How does a binder grip a mostly helical surface where acidic and basic side chains lie among hydrophobic ones? It must cover nonpolar patches while giving buried polar groups partners to replace the water they lose. Here that surface belongs to a HEPN domain-containing protein from Alphaproteobacteria, and the binder is a nanobody. All structures and binding outcomes here are computed, not measured in a laboratory.

Target sequence: MSLVSFPKSFTPDIALADTFFRNAAAHLDGADWAADRGRNNAALHAIAIALELLLKSHLLRTATDDRWNRRHIGHDLDKAARYAARAGLGLPPQLHSVIAQLHPHFQRGGFQRDASRSCPSGFSLDARHIARQLAQTLLEQERRVNNARCS

Starting nanobody: QVQLQESGGGLVQPGSSLRLSCAASGFTLDEHIMHWVRQAPGKGPEWVSIILAGLGSKNYATSVKGRFSISRDNPSKTLYLQMNSLRPEDSAVYYCARYPRRIPGLIGRMDYDYRGQGTQVTVSS

The two are predicted to dock like this:
């Protein structure tokens, strides 16, 4: 399926992007807590939410608004990643592997079936690590943009 | 109890190969993300390599990519670092380290919950 063009006019929503980033951090902490208690399905669901928020946080800074994201992305993690990459986000190499495991459960199922049964042992830890790498990339790209502006 | 013990270091000439081993006990090796890190005298720790748990994907620091290879043997609970084309700047104490199950915050940290005592690698003529 082809990606559609970004909106021609764009005003960054930095406040909403920051809110999405903070909420993603909270979901990753919740995923750690759930995984420590053997609640692997809940951990995977929290990771999927965090990935969506991180990817949309980047888009809100760089290319789109929230209404566009709801219309063209929804909960489709594969599309979110593809659009974020088109908007210049460096994706961790293993992100697509994580998304492939999470996407069928997240898009319209809301993790009603236990997703962890179809995942390799240790997958929730891998997924949390990859989500944190993505968050770090967002922070590093924000620092780089800020430094360039302060020359 | 979780224990990690490195071995296989030594004194070698430039261009040589070494294989480091890390014997793990007290946990299932492929359920954890594992690192190799190294520390040269007077320097801070440097990340070398990672192997993911369920996905098994591997990555390397730019300085060692193409020369070093991480692997694991889950039945023997052993992590390996194959080091080829060794250079004097590879001289360091090498540690295997277990990535923590919980990392507070999002800022990248080289925290680990367990590491071994290390094995010395010295590359000199």
């Amino acid at each position: 399926m082809s990606l559609v063009s970004f909106p021609k006019s764009f005003t960054p929503d930095i406040a909403l992007a920051d809110t999405f980033f903070r909420n993603a951090a909270a979901h990753l902490d919740g995923a750690d807590w759930a995984a420590d208690r053997g609640r692997n399905n809940a951990a995977l669901h929290a990771i999927a939410i965090a990935l969506e928020l991180l990817l949309k946080s980047h888009l809100l800074r760089t290319a789109t608004d929230d209404r566009w994201n709801r219309r063209h992305i929804g909960h489709d993690l594969d599309k979110a990643a593809r659009y974020a990459a088109r908007a210049g986000l460096g994706l961790p190499p293993q992100l697509h592997s994580v998304i492939a495991q999470l996407h069928p459960h997240f898009q319209r199922g809301g993790f009603q079936r236990d997703a962890s049964r179809s995942c390799p042992s240790g997958f929730s830890l891998d997924a949390r690590h990859i989500a944190r790498q993505l968050a770090q990339t967002l922070l590093e790209q924000e620092r780089r943009v800020n430094n360039a502006r302060c020359s | 109890q979780v224990q990690l013990q490195e071995s296989g270091g030594g004194l070698v000439q430039p261009g040589s190969s070494l294989r480091l081993s890390c014997a793990a006990s007290g946990f299932t090796l492929d359920e954890h993300i594992m690192h190799w890190v190294r520390q040269a005298p007077g320097k801070g720790p440097e990340w070398v390599s990672i192997i993911l748990a369920g996905l098994g994907s591997k990555n390397y620091a730019t300085s060692v990519k193409g020369r070093f290879s991480i692997s694991r043997d889950n039945p023997s609970k052993t992590l390996y670092l194959q080091m080829n084309s060794l250079r004097p700047e590879d001289s360091a104490v090498y540690y295997c380290a277990r990535y923590p199950r919980r990392i507070p915050g999002l800022i990248g940290r080289m925290d680990y919950d367990y590491r071994g005592q290390g094995t010395q690698v010295t590359v000199s003529s």

Numbering runs sequentially along each chain rather than following an antibody scheme. Each trial edits the reference, meaning the best design so far, and is compared with it.

Q: The first trial makes the edit Tyr99→Phe in the binder's CDR3 loop. What follows?

A: Predicted binding is weaker. Tyr99 rests against target His129 and hydrogen-bonds to it, whereas the variant cannot be placed reliably on the target. Phenylalanine keeps the ring but lacks the hydroxyl, which suggests that the polar contact matters.

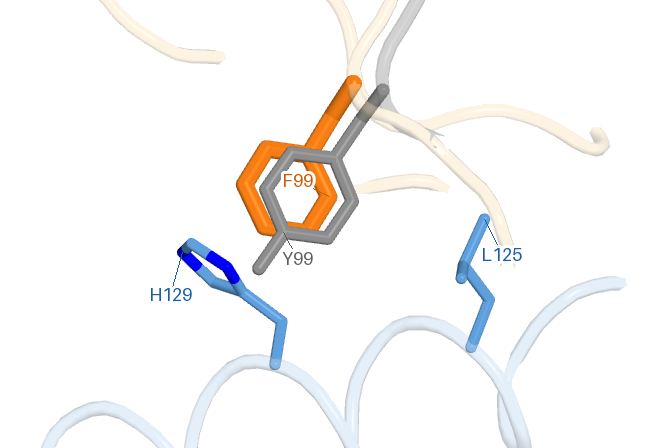
Tyr99→Phe, with the old side chain in gray, the new one in orange, and target Leu125 and His129 in blue. The close-ups each come from a single predicted structure, whose polar contacts are dashed; the text counts only contacts that most of the models share.

Q: How does Gly105→Tyr, further along CDR3, fare?

A: It is predicted to diminish binding. Gly105 only grazes target Asp29 and Arg132, and with tyrosine the model finds no dependable binding arrangement. The loop may need glycine's small size or backbone freedom.

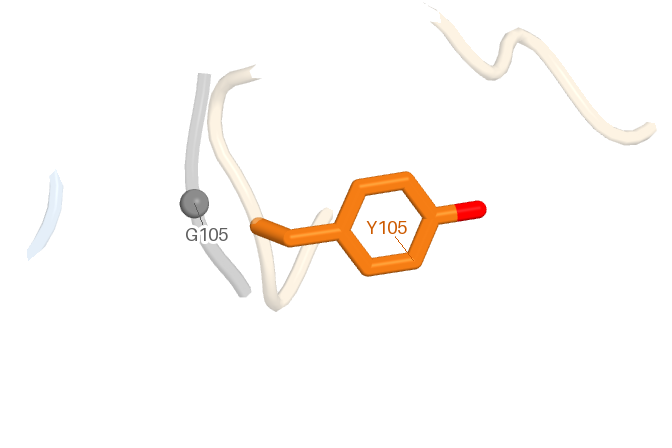
Gly105→Tyr, with no target residue near enough to be drawn.

Q: What does His32→Tyr do in CDR1?

A: Predicted binding is about the same, and His32 stays. Either ring merely brushes target Leu125, so this exchange seems to have little to gain or lose.

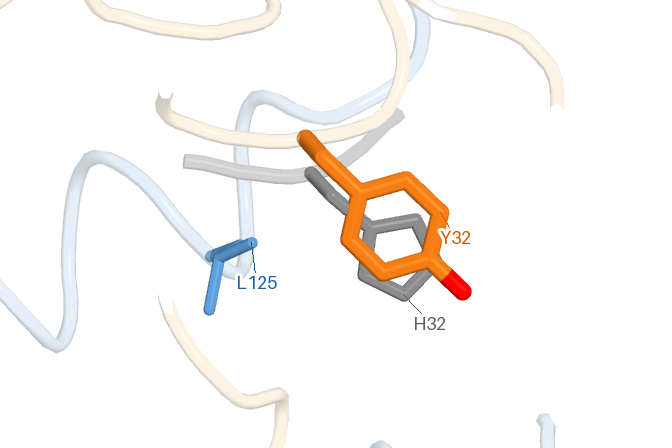
His32→Tyr beside target Leu125.

Q: And Ile33→Met, at the next binder position?

A: The variant is less likely to bind, by the model. Ile33 sits against target Leu125 and His129, while the methionine variant's placement is uncertain. Both side chains are hydrophobic, so isoleucine's compact, branched shape may fit better than a longer, flexible one.

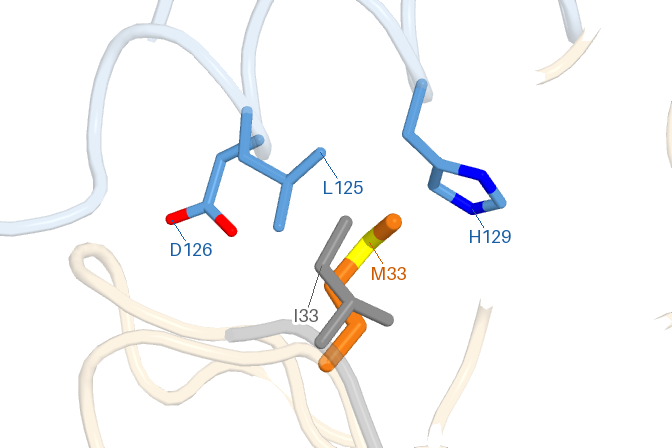
Ile33→Met with target Leu125, Asp126 and His129.

Q: Glu31→Lys reverses a charge in CDR1. What is the effect?

A: Predicted binding is essentially unchanged, and the reference keeps Glu31. The glutamate's hydrogen bond to target Ser121 gives way to glancing contacts between lysine and target Ser121 and Leu125. That bond is apparently worth little, perhaps because water can replace it.

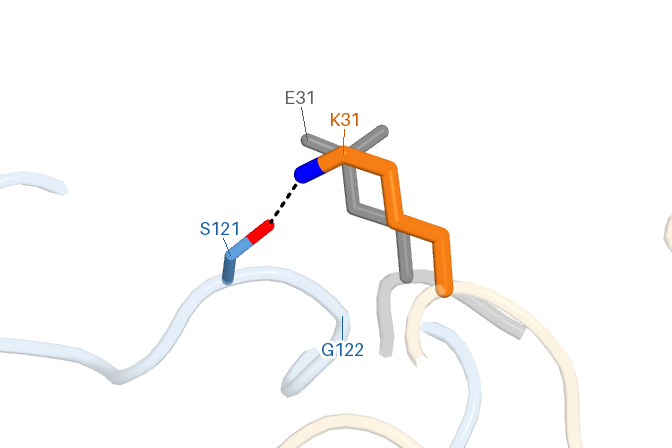
Glu31→Lys near target Ser121 and Gly122.

Q: What comes of Tyr99→Asp in CDR3?

A: Predicted binding is far weaker, and no trustworthy complex emerges. Aspartate is probably too short to reproduce tyrosine's hydrogen bond and packing with target His129, and its charge would be costly to bury without a well-placed partner.

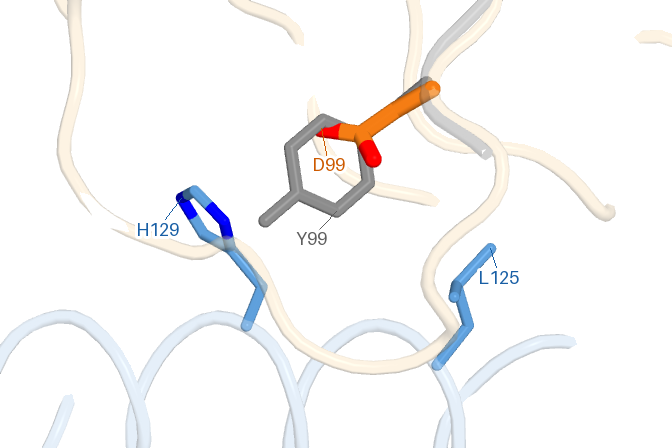
Tyr99→Asp laid onto the reference pose, with target Leu125 and His129.

Q: In CDR2, how does Gly54→Leu compare with the reference?

A: It is predicted to bind more weakly. The backbone of Gly54 hydrogen-bonds to target Asp126 and to the backbone of target Ser121. The leucine variant has no well-defined bound position, plausibly because such a close approach leaves little room for a side chain.

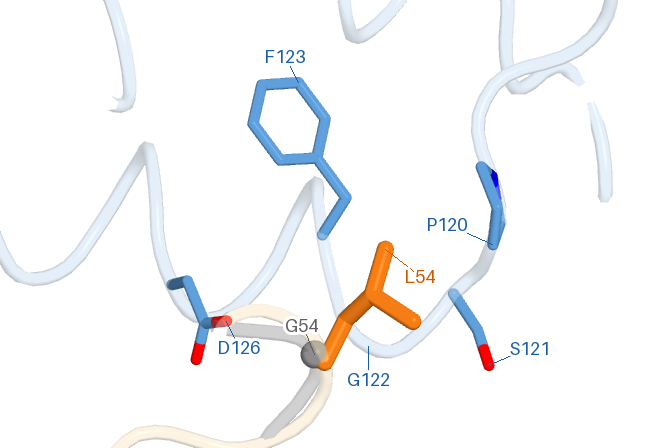
Gly54→Leu among target Pro120, Ser121, Gly122, Phe123 and Asp126.

Q: What happens with Arg102→Tyr in CDR3?

A: The edit is predicted to weaken binding. Arg102 forms a salt bridge with target Asp36, although it also lies near the positive charge of target Arg37. Tyrosine leaves the docking uncertain. A neutral residue removes both attraction and repulsion, so the salt bridge appears to matter more.

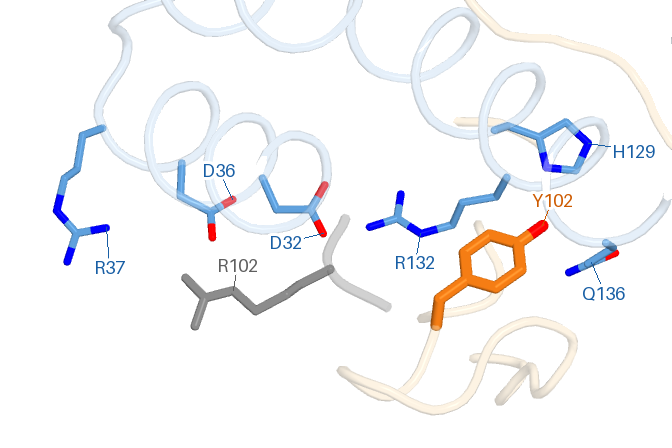
Arg102→Tyr overlaid on the reference pose, with target Asp32, Asp36, Arg37, His129, Arg132 and Gln136.

Q: How does the model respond to Gly105→Pro in CDR3?

A: Predicted binding is weaker. Glycine lightly touches target Asp29 and Arg132, while proline yields no reliable structure to compare. Proline restricts the backbone and removes its amide hydrogen, either of which could disturb this part of the loop.

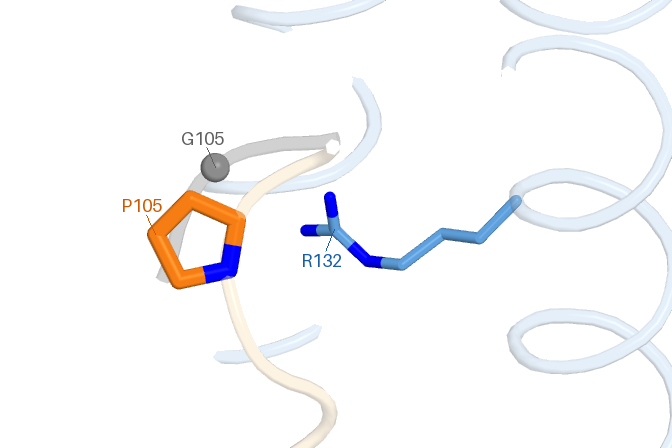
Gly105→Pro beside target Arg132.

Q: What is the result of Leu55→Arg in CDR2?

A: The variant is far less likely to bind, by the model, and its bound geometry is unresolved. Leu55 nestles against target Ser97, Phe123 and Asp126, with a backbone hydrogen bond to Asp126. Despite that nearby acid, the spot seems to suit a compact nonpolar group better than a long, charged one.

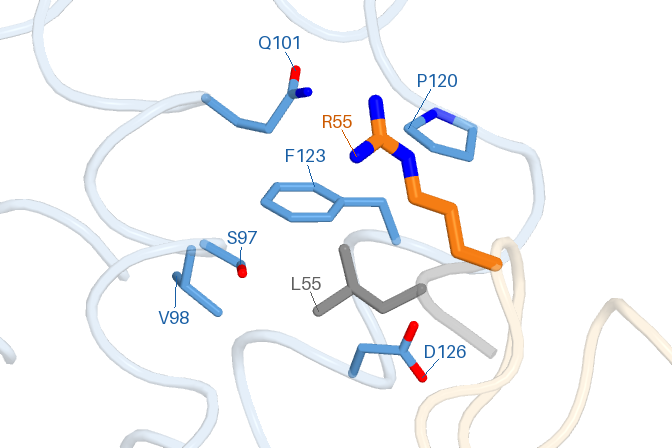
Leu55→Arg placed on the reference pose, with target Ser97, Val98, Gln101, Pro120, Phe123 and Asp126.

Q: Where does Ile33→Arg in CDR1 leave the design?

A: It is predicted to bind much more weakly, with no convincing fit to the target. Isoleucine's contact with target Leu125 and His129 probably calls for a snug hydrophobic shape. Arginine, like methionine, changes that shape, and its added charge may explain the larger penalty.

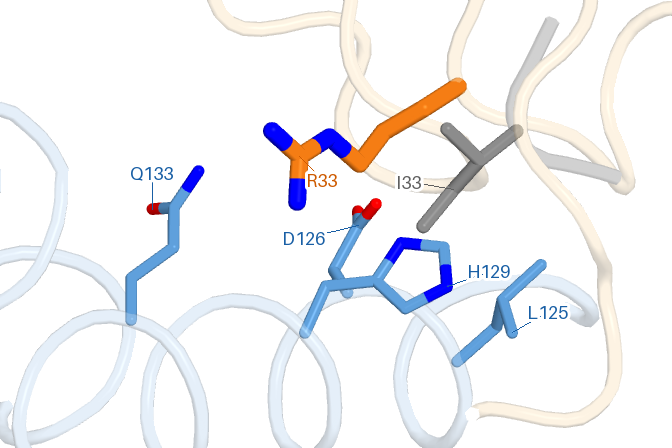
Ile33→Arg with target Leu125, Asp126, His129 and Gln133.

Q: What does Gly108→Leu do in CDR3?

A: It is predicted to boost binding greatly, and this design becomes the reference. Glycine scarcely reaches target Gln136, whereas leucine lies across His129, Arg132, Gln133 and Gln136 on a target helix. Binder Ile103 also gains a backbone hydrogen bond to target Asp32. Leucine likely fills vacant space, since even polar residues offer ring faces and methylene groups for packing.

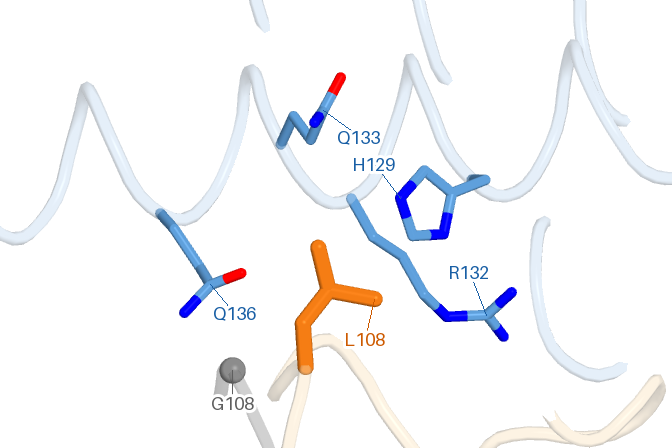
Gly108→Leu with target His129, Arg132, Gln133 and Gln136.

Q: With Leu108 in place, how does Tyr99→Gln in CDR3 fare?

A: Predicted binding is stronger, and Gln99 joins Leu108 in the reference. In the Leu108 design, Tyr99 touches target His129 but no longer hydrogen-bonds to it. Glutamine supplies that bond, and binder Leu52 gains contact with the same histidine. A neutral polar group with enough reach seems preferred, which also fits the phenylalanine and aspartate results, although those come from the starting design.

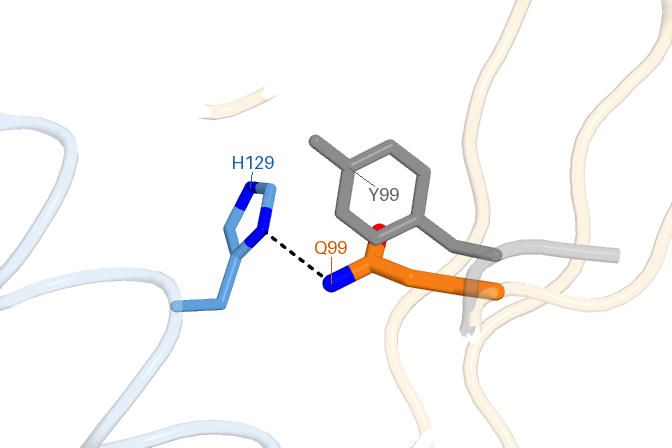
Tyr99→Gln beside target His129.

Q: What follows from Ile103→Gly in CDR3?

A: The edit is predicted to diminish binding, so Ile103 stays. Both residues make backbone hydrogen bonds to target Asp32 and Arg132, but only isoleucine also packs against Arg132. That loss appears to outweigh a contact gained between binder Leu55 and target Ser97, and glycine may also loosen the loop.

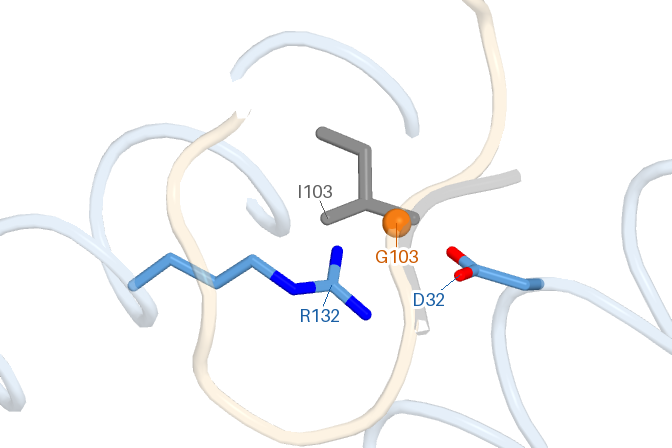
Ile103→Gly with target Asp32 and Arg132.

Q: Gly105→Ala adds a methyl group in CDR3. How does it compare?

A: The variant is predicted to bind more weakly, and Gly105 stays. In this reference, the glycine backbone hydrogen-bonds to target Asp29 and Arg132. Alanine keeps only the Asp29 bond while adding contact with target Ala25 and Leu28, and binder Ile107 gains a backbone bond to target Gln136. However, binder Leu106 loses its packing with target Ala135, as does binder Leu108 with target His129 and Arg132. The methyl seems to shift the loop at its neighbors' expense.

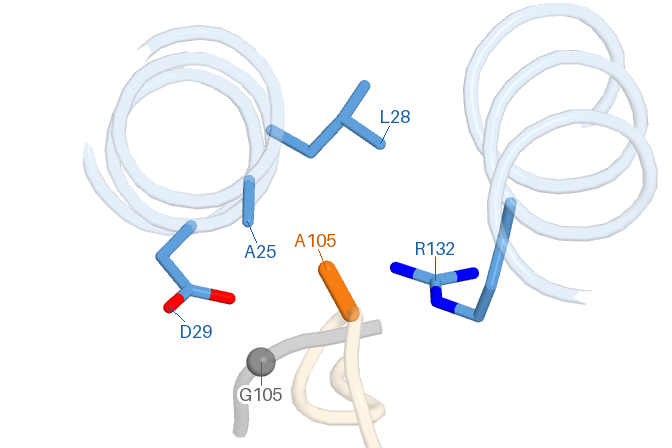
Gly105→Ala with target Ala25, Leu28, Asp29 and Arg132.

The best design overall carries Gly108→Leu and Tyr99→Gln. It is predicted to bind far more tightly than the start, and its interface is modelled with confidence.

Final nanobody: QVQLQESGGGLVQPGSSLRLSCAASGFTLDEHIMHWVRQAPGKGPEWVSIILAGLGSKNYATSVKGRFSISRDNPSKTLYLQMNSLRPEDSAVYYCARQPRRIPGLILRMDYDYRGQGTQVTVSS

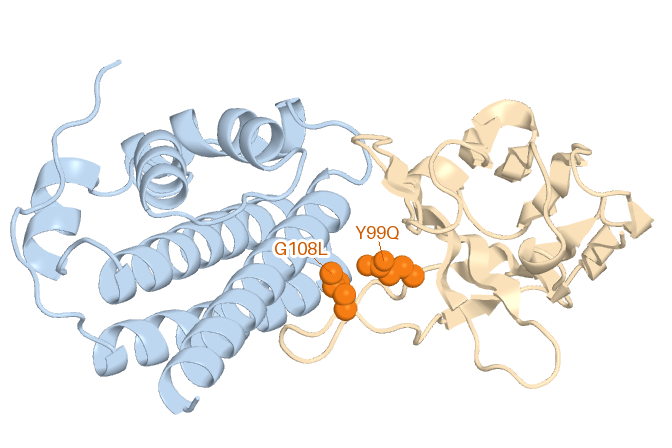
The final complex, with the target in pale blue, the binder in pale orange, and the Gln99 and Leu108 side chains as orange spheres.

For this target, the predictions favor a binder that surrounds target His129, with leucine at binder position 108 lying along the helix, a neutral hydrogen-bonding glutamine at 99, and branched hydrophobic residues at 33, 50 and 52. In CDR2 they favor Gly54 and Leu55, whose backbones engage target Asp126. In CDR3 they favor Arg102 paired with target Asp36, Ile103 against target Arg132, and glycine at 105, beside which Leu106 meets target Phe21, Ala25 and Ala135.

Binder positions 31 and 32 tolerate the edits tried. The predictions argue against adding side chains at 54 or 105, stripping them from 103 or 108, or removing the charge at 102, and they weigh heavily against arginine at 33 or 55 and aspartate at 99.